Student: A tryptophan sits in a loop at this site, with a phenylalanine and a tyrosine for company. It belongs to our target, a DUF4087 domain-containing protein from Pseudomonas.

Target sequence: MRLFRISGSVALLTVSLTSLANAAQPAEERLCGWYENSAPRVINLIDHEGSWKIATADGYNAPGQKPVFRSSQWIRTNGDYGYGCACVSGELDEQTHTVNAITTATARTLSACRADTTLREPSMLKGKNVVGAIVM

Starting nanobody sequence: EVQLQESGGGLVQAGGSLRLSCAASGSISSYDSVGWYRQAPGKQREVVAVIKSGGSTYYVDSVKGRFTISRDNAKNTVYLQMNSLKPEDTAVYYCNVQTLIVLVPNEWGKGTLVTVSS

Co-folded model of the target and the binder:
């Protein structure tokens, strides 16, 4: 009498707890920093990583509602141009540093950005006449 | 400053169509963008469709292929053709014009209610 074990390979169905991405939305990221309107049609958000394009002189203009500032939340640097503190959430292109679309935008008090030591306030650099590296 | 007035909202069955109109009291061609936004109860206002001054368009993903924005500059009017409507499209729809001068206020219409029944 020879008892042969029939090794049935029971395929263990590993139930992945990862939900399928059936409702995949673009990754929504939040940027906070200095929201600068420096020139006609030029808008950037300046965070700790640098400058993010929202509108450019060559015609780029991110869709979505842009932040609305009270006069107390805005520093004028040239007529109506200037900057304020804001957060913007939406679709970002990390490679081009571009805001592709704005989902949510919130103006903040100026103190919110001034309290963040990773940020450089735009007016701290304005008005310097730099010829070489002497203005220190 | 222009005044904006929406019309064409109402009750429609799912799968149906509506055409929204936004009449402006003056020229809309000088604005950097003209668009439609919507607000469902308890939600923030969201962008639906935009025409930029150069003529290019933007649509939020949930409406692509179903909605079409257009304008008639001679009539100072913006349109939103809404096809294959879903209950999720139920909202107050607002017309909007914007400039790229941050301190210049955007102009908004009063809104028109769209209700999509299943």
């Amino acid at each position: 009498m020879r008892l042969f074990r029939i090794s049935g390979s029971v395929a263990l169905l590993t139930v992945s707890l990862t939900s399928l991405a059936n409702a995949a939305q673009p990754a929504e990221e939040r940027l906070c920093g200095w929201y600068e309107n420096s020139a006609p049609r030029v808008i950037n958000l300046i965070d700790h990583e640098g400058s993010w394009k929202i509108a450019t002189a060559d015609g780029y203009n991110a869709p979505g509602q842009k932040p609305v500032f009270r006069s107390s939340q805005w520093i004028r640097t040239n007529g109506d141009y200037g900057y304020g503190c804001a957060c913007v959430s939406g679709e970002l292109d990390e490679q081009t540093h571009t805001v592709n679309a704005i989902t949510t935008a919130t103006a903040r008090t100026l103190s919110a950005c001034r309290a963040d030591t990773t940020l450089r306030e735009p007016s701290m650099l304005k008005g310097k006449n730099v010829v070489g590296a002497i203005v220190m | 400053e222009v005044q904006l007035q929406e019309s064409g909202g109402g009750l429609v069955q799912a799968g149906g169509s509506l055409r929204l109109s936004c009449a402006a009291s003056g020229s809309i061609s000088s604005y950097d963008s003209v668009g439609w936004y919507r607000q469902a109860p308890g939600k923030q206002r969201e962008v639906v469709a935009v025409i930029k001054s150069g003529g290019s368009t933007y649509y939020v993903d949930s409406v692509k292929g179903r909605f079409t924005i257009s304008r008639d500059n001679a009539k100072n009017t913006v349109y939103l053709q809404m096809n294959s409507l879903k209950p999720e499209d139920t909202a107050v729809y607002y017309c909007n014009v914007q400039t790229l001068i941050v301190l210049v206020p955007n102009e908004w219409g009063k809104g028109t209610l769209v209700t999509v029944s299943s």

Numbering is sequential along each chain, with no antibody scheme. How does the binder sit?

Tutor: The structures and binding effects are all computed predictions, so they may be mistaken. The binder's CDR3 loop reaches from the target's Arg41 and Ile43 to that tryptophan, Trp74. Its CDR2 and framework lie along the target's loop from Asn61 to Gln65. Each design is compared with the best so far, the incumbent, and every swap is in the binder.

Student: What does Leu100Glu do, in CDR3?

Tutor: It is predicted to be harmful. The leucine rests against the target's Arg41, Ile43, Ala55, Asn61 and Lys66, whereas the glutamate design has no reliable placement. Despite the positive charges nearby, this spot probably suits a hydrocarbon that can lie along the stems of arginine and lysine.

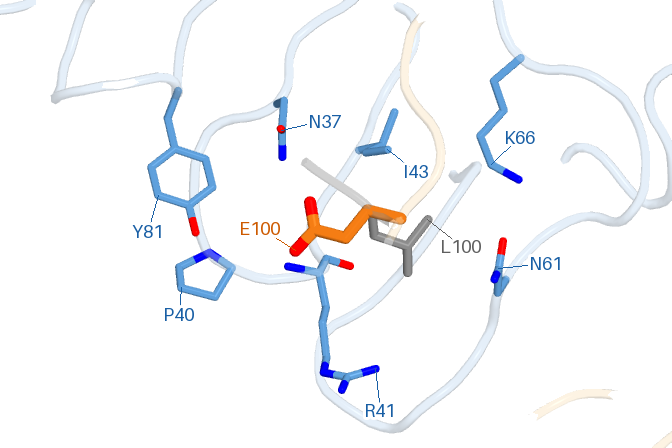
Leu100Glu is overlaid on the earlier pose near the target's Arg41, Ile43 and Lys66, with the old side chain gray, the new one orange and target residues blue. Throughout, dashed lines are the polar contacts of just the one model drawn; the discussion ignores those that don't recur across predictions.

Student: And Val102Pro, in the same loop?

Tutor: That is predicted to be very helpful, and it becomes the incumbent. Valine touches the target's Tyr35, Asn37, Phe69 and Trp74, with a backbone hydrogen bond to Asn37. Proline gives up that bond and meets Asn37, Trp74, Asp80 and Tyr81. The binder's Leu103 gains the target's Phe69, while Leu100 loses Ala55 and Lys66. Proline's ring may suit the aromatic surroundings and hold CDR3 in a useful shape.

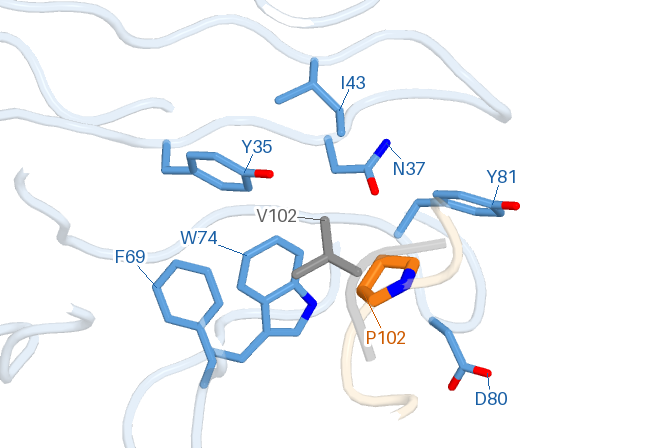
Val102Pro is shown with the target's Asn37, Trp74, Asp80 and Tyr81.

Student: How about Leu103Tyr next door?

Tutor: The swap is predicted to be very harmful. Leucine nestles against the target's Phe69 and Trp74, and with tyrosine the complex becomes uncertain. An aromatic patch need not welcome another ring, and this one may be too long or rigid.

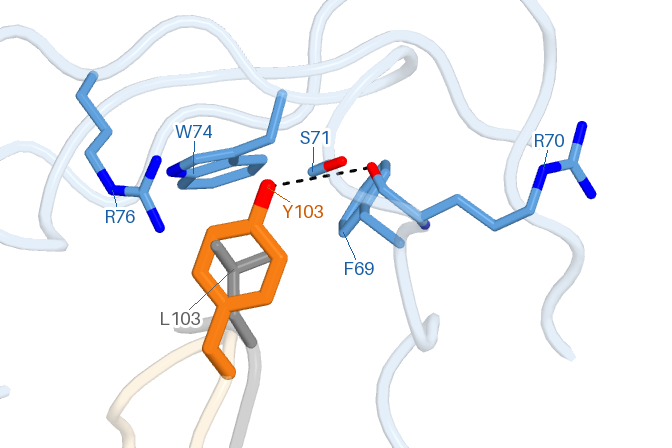
Leu103Tyr appears beside the target's Phe69, Trp74 and Arg76.

Student: What about Leu100Tyr?

Tutor: It too is predicted to be strongly harmful. In this incumbent, leucine touches the target's Arg41 and Asn61. The tyrosine design finds no convincing fit, perhaps because a broad ring cannot sit where the branched chain does.

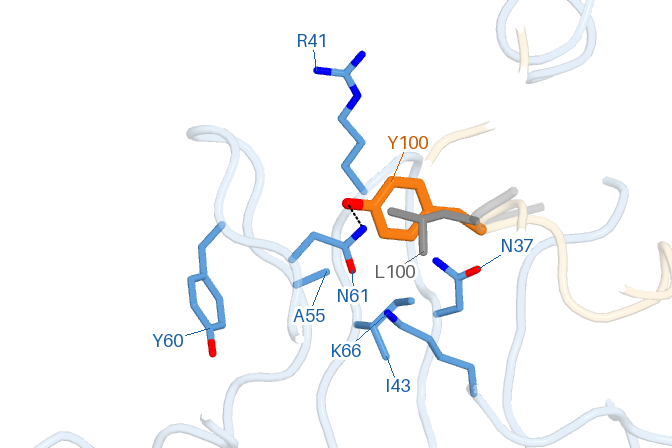
Leu100Tyr is drawn among the target's Arg41, Ile43, Asn61 and Lys66.

Student: In CDR1, what happens with Asp32Arg?

Tutor: It is predicted to be severely harmful. The aspartate forms a salt bridge with the target's Arg41 in the starting design, though here it only grazes Arg41 and Asn61. Arginine leaves the binding arrangement unresolved, plausibly because it brings two positive charges together.

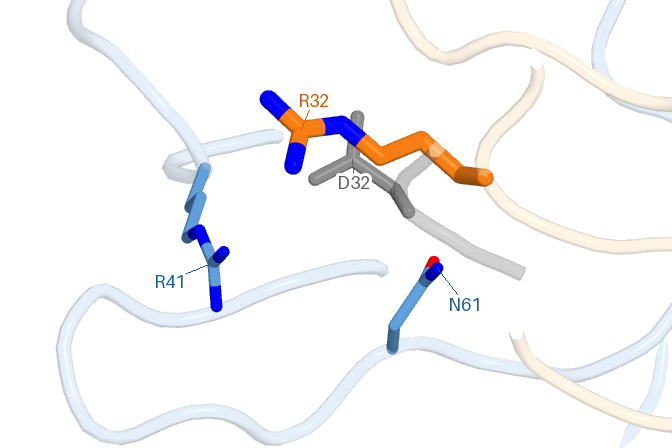
Asp32Arg is shown with the target's Arg41 and Asn61.

Student: And its neighbor, with Ser33Thr?

Tutor: This one is predicted to be harmful. Serine and threonine both just brush the target's Asn61, and the binder's Asp32 even gains a hydrogen bond to that residue. The contacts don't explain the setback.

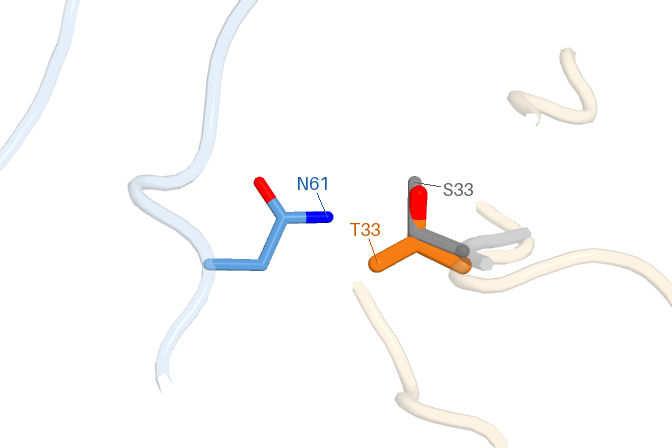
Ser33Thr appears next to the target's Asn61.

Student: What comes of Ser30Gly in CDR1 together with Ile101Asn in CDR3?

Tutor: The pair is predicted to be helpful, and both swaps join the incumbent. Position 30 has no lasting target contact either way. Isoleucine only skims the target's Tyr81, while asparagine hydrogen-bonds to Asp80, a natural partner for its amide.

The binder's Leu100 regains the target's Ala55 and Lys66 but leaves Asn61, and Pro102 trades Asp80 for Tyr35. The binder's Lys52 loses a hydrogen bond to the target's Asn61 backbone. Since the swaps arrive together, neither can take the credit alone.

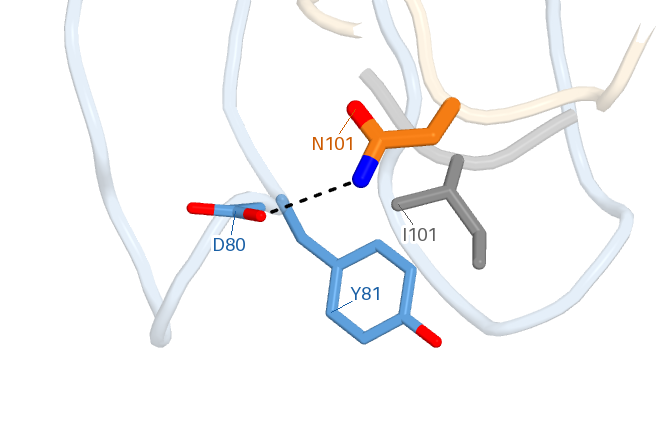
Ile101Asn is drawn with the target's Asp80 and Tyr81.

Student: How does Ser33Arg fare?

Tutor: It is predicted to be very harmful. The serine lies at the fringe of the target's Asn61, and arginine yields no trustworthy complex. Given the threonine result, I suspect there is little tolerance for extra bulk here.

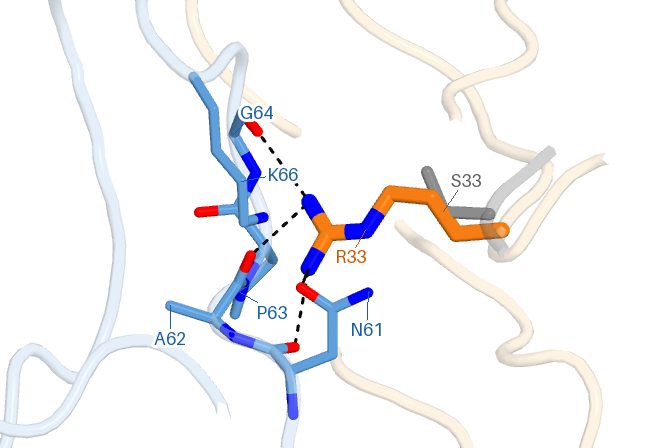
Ser33Arg is shown near the target's Asn61, Pro63 and Lys66.

Student: Back in CDR3, what does Leu100Val do?

Tutor: That swap is predicted to be highly harmful. Leucine spans the target's Arg41, Ile43, Ala55 and Lys66, but valine keeps only Arg41. The bond from the binder's Asn101 to the target's Asp80 also disappears. Valine is hydrophobic but apparently too short. With the glutamate and tyrosine results, this suggests that both leucine's shape and its chemistry matter.

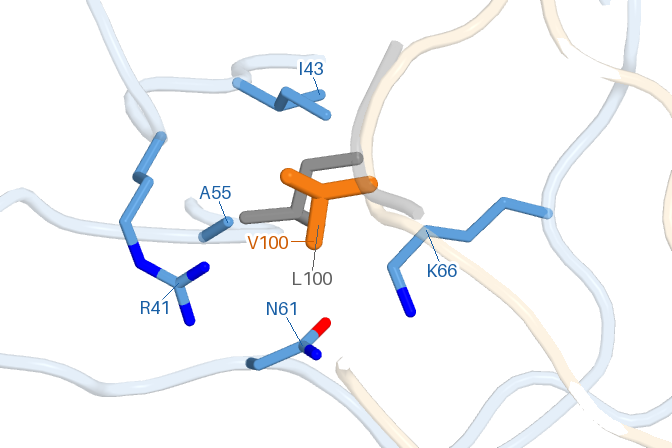
Leu100Val appears among the target's Arg41, Ile43, Ala55 and Lys66.

Student: And Asn106Thr, farther along CDR3?

Tutor: It is predicted to be greatly helpful, giving a new incumbent. Asparagine makes only glancing contact with the target's Gln65, Lys66 and Val68. Threonine sits against Gln65 and hydrogen-bonds to it, as suits a side chain with both a methyl and a hydroxyl.

Elsewhere, the binder's Gln98 meets the target's Gln65, Val50 meets Pro63, and Lys52 recovers its bond to the Asn61 backbone. The whole target loop seems to be held more snugly.

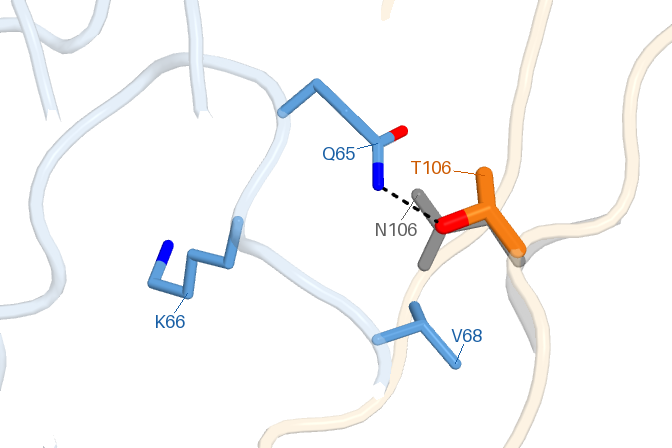
Asn106Thr is shown with the target's Gln65, Lys66 and Val68.

Student: What about Pro105Phe combined with Thr106Asp?

Tutor: Together they are predicted to be very harmful. Proline only brushes the target's Val68, and threonine has its hold on Gln65. With both replaced, no dependable pose emerges. The cause could be a change in loop shape, the added bulk or charge, or the loss of threonine, and this design cannot separate them.

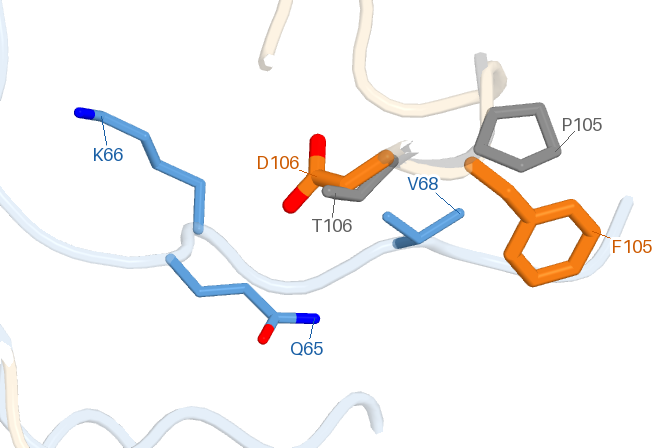
Pro105Phe and Thr106Asp are drawn beside the target's Gln65, Lys66 and Val68.

Student: What does Asn101Ser do?

Tutor: It is predicted to be harmful. Asparagine's hydrogen bond to the target's Asp80 goes, serine finds no regular partner, and the binder's Pro102 loses the target's Tyr35. Serine can donate a hydrogen bond too, but probably cannot reach. This supports a role for Asn101 itself, without settling whether Gly30 contributes.

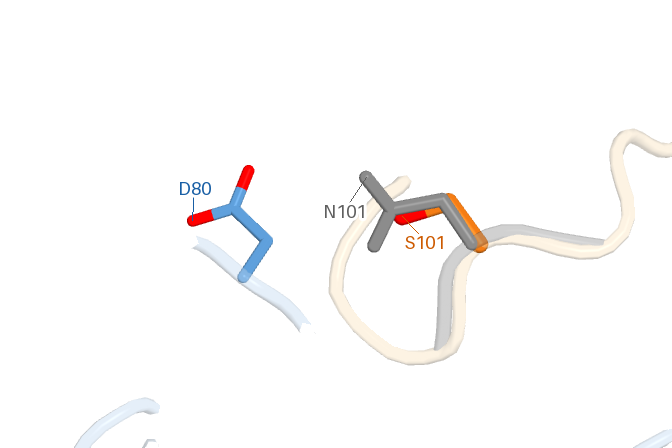
Asn101Ser appears with the target's Asp80.

Student: And Pro102Trp?

Tutor: That is predicted to be severely harmful. By now proline lies against the target's Tyr35, Asn37, Phe69 and Trp74, and its backbone hydrogen-bonds to that of Phe69. The tryptophan design cannot be placed with confidence. It likely overfills a space that accepts valine or proline, while also giving up proline's stiffness.

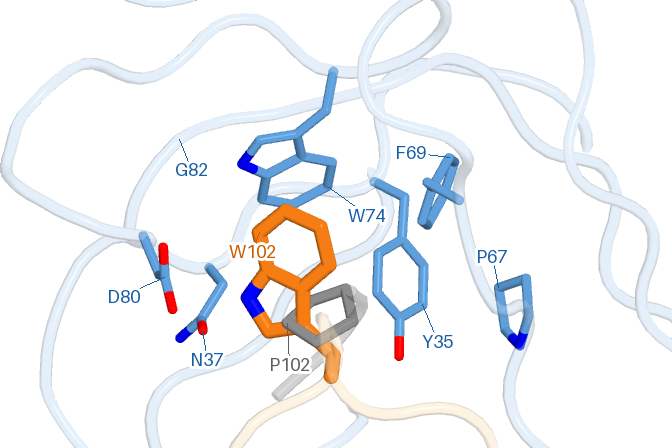
Pro102Trp is overlaid on the earlier pose among the target's Tyr35, Asn37, Phe69 and Trp74.

Student: Over in CDR2, how does Tyr58Lys fare?

Tutor: The swap is predicted to be harmful. Tyrosine covers the target's Pro63 and Ala101, while lysine retains only Pro63. The binder's Lys52 also loses its bond to the target's Asn61 backbone. A flat ring may bridge this surface better than a flexible chain.

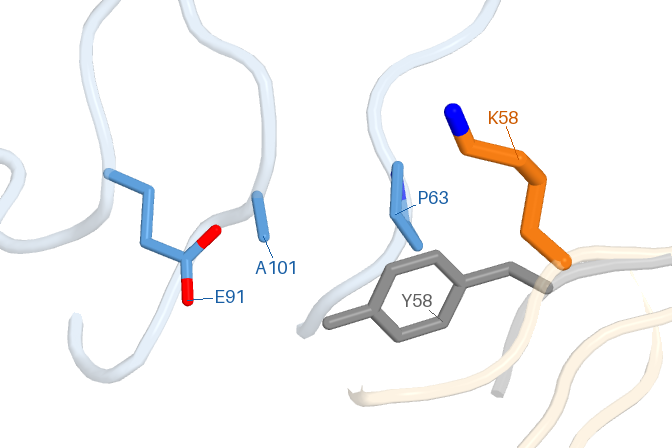
Tyr58Lys is shown with the target's Pro63, Glu91 and Ala101.

Student: What happens with Leu103Ala?

Tutor: It is predicted to be strongly harmful. Leucine touches the target's Phe69, Trp74 and Asp80, and alanine keeps none of them consistently. The binder's Asn101 loses its bond to the target's Asp80 as well. Taken with the tyrosine result, this points to a need for a medium-sized hydrophobic side chain.

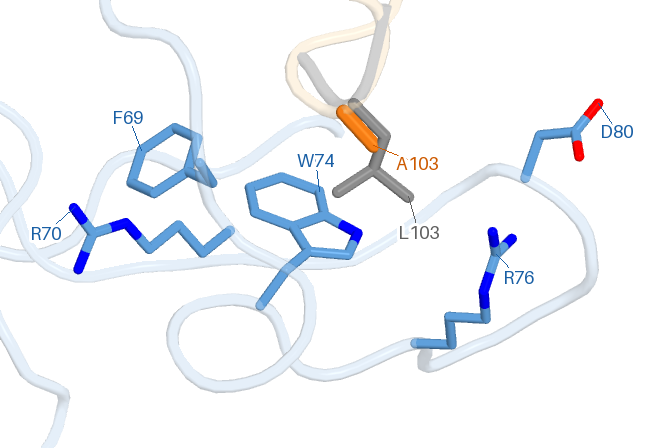
Leu103Ala is drawn near the target's Phe69, Trp74 and Asp80.

Student: And Asn101Asp with Thr106Gln?

Tutor: The combination is predicted to be very harmful. Aspartate loses asparagine's bond to the target's Asp80, and the like charges may repel. Glutamine touches the target's Gln65 and Val68, exchanging threonine's hydrogen bond to Gln65 for one to the Lys66 backbone. The binder's Gln98, Pro102 and Leu103 also lose the target's Gln65, Asn37 and Asp80, respectively. The aspartate is a plausible culprit, but neither swap is tested alone.

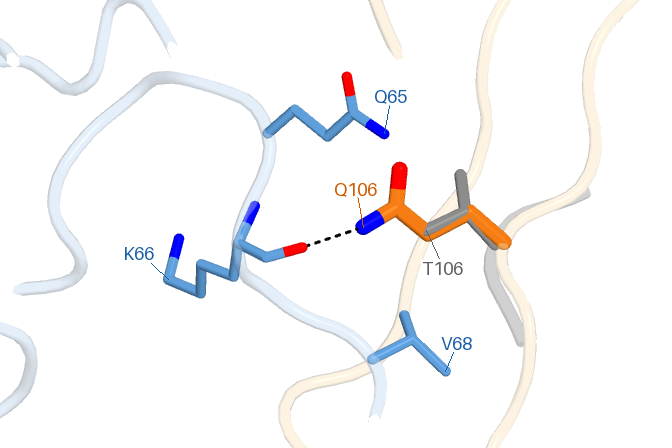
Thr106Gln appears beside the target's Gln65, Lys66 and Val68.

Student: What does Tyr58Met do?

Tutor: It is predicted to be harmful. Like lysine, methionine keeps the target's Pro63 but misses Ala101, and the bond from the binder's Lys52 to the target's Asn61 backbone vanishes. Methionine is uncharged, so the shared problem is more likely the loss of tyrosine's shape than lysine's charge.

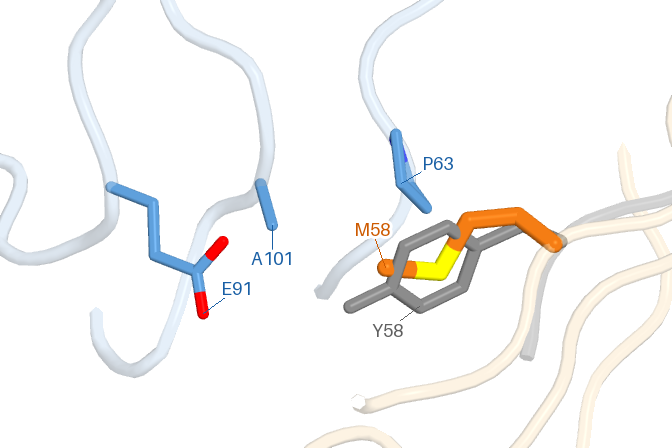
Tyr58Met is shown with the target's Pro63, Glu91 and Ala101.

Student: Which design comes out best overall?

Tutor: The incumbent carrying Ser30Gly, Ile101Asn, Val102Pro and Asn106Thr. It is predicted to be far better than the start, with a confidently modelled interface.

Final nanobody sequence: EVQLQESGGGLVQAGGSLRLSCAASGSISGYDSVGWYRQAPGKQREVVAVIKSGGSTYYVDSVKGRFTISRDNAKNTVYLQMNSLKPEDTAVYYCNVQTLNPLVPTEWGKGTLVTVSS

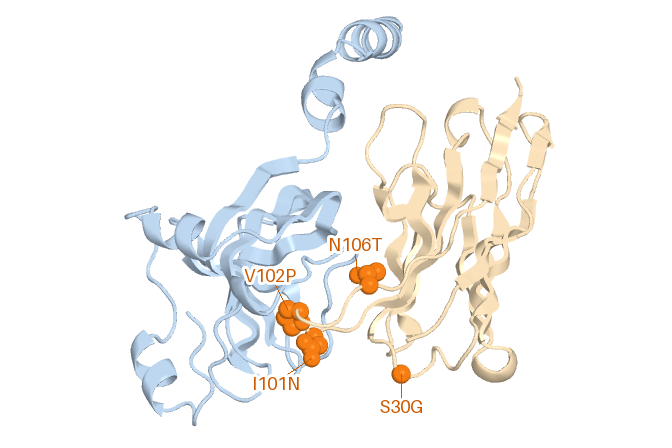
The whole final complex has the target in pale blue, the binder in pale orange and the side chains that differ from the start as orange spheres.

Student: So what does this target want from a binder?

Tutor: The predictions favor a closely fitted CDR3. They prefer leucine at 100, against the target's Arg41, Ile43, Ala55 and Lys66, and asparagine at 101 to hydrogen-bond with Asp80. A compact proline at 102 and leucine at 103 suit the aromatic patch around the target's Phe69 and Trp74. Threonine at 106 both touches and hydrogen-bonds to the target's Gln65.

Outside CDR3, they favor aspartate at 32, which forms a salt bridge with the target's Arg41 in the final model, a small serine at 33, and tyrosine at 58 across the target's Pro63 and Ala101. The binder's Tyr37, Val47, Val50, Lys52, Gln98 and Trp108 line the target's loop from Asn61 to Lys66, though no swap tests them.

The predictions argue against large aromatics at 100, 102 or 103, shorter side chains at 100, 101 or 103, glutamate at 100, arginine at 32, extra bulk at 33, and flexible chains in place of the ring at 58.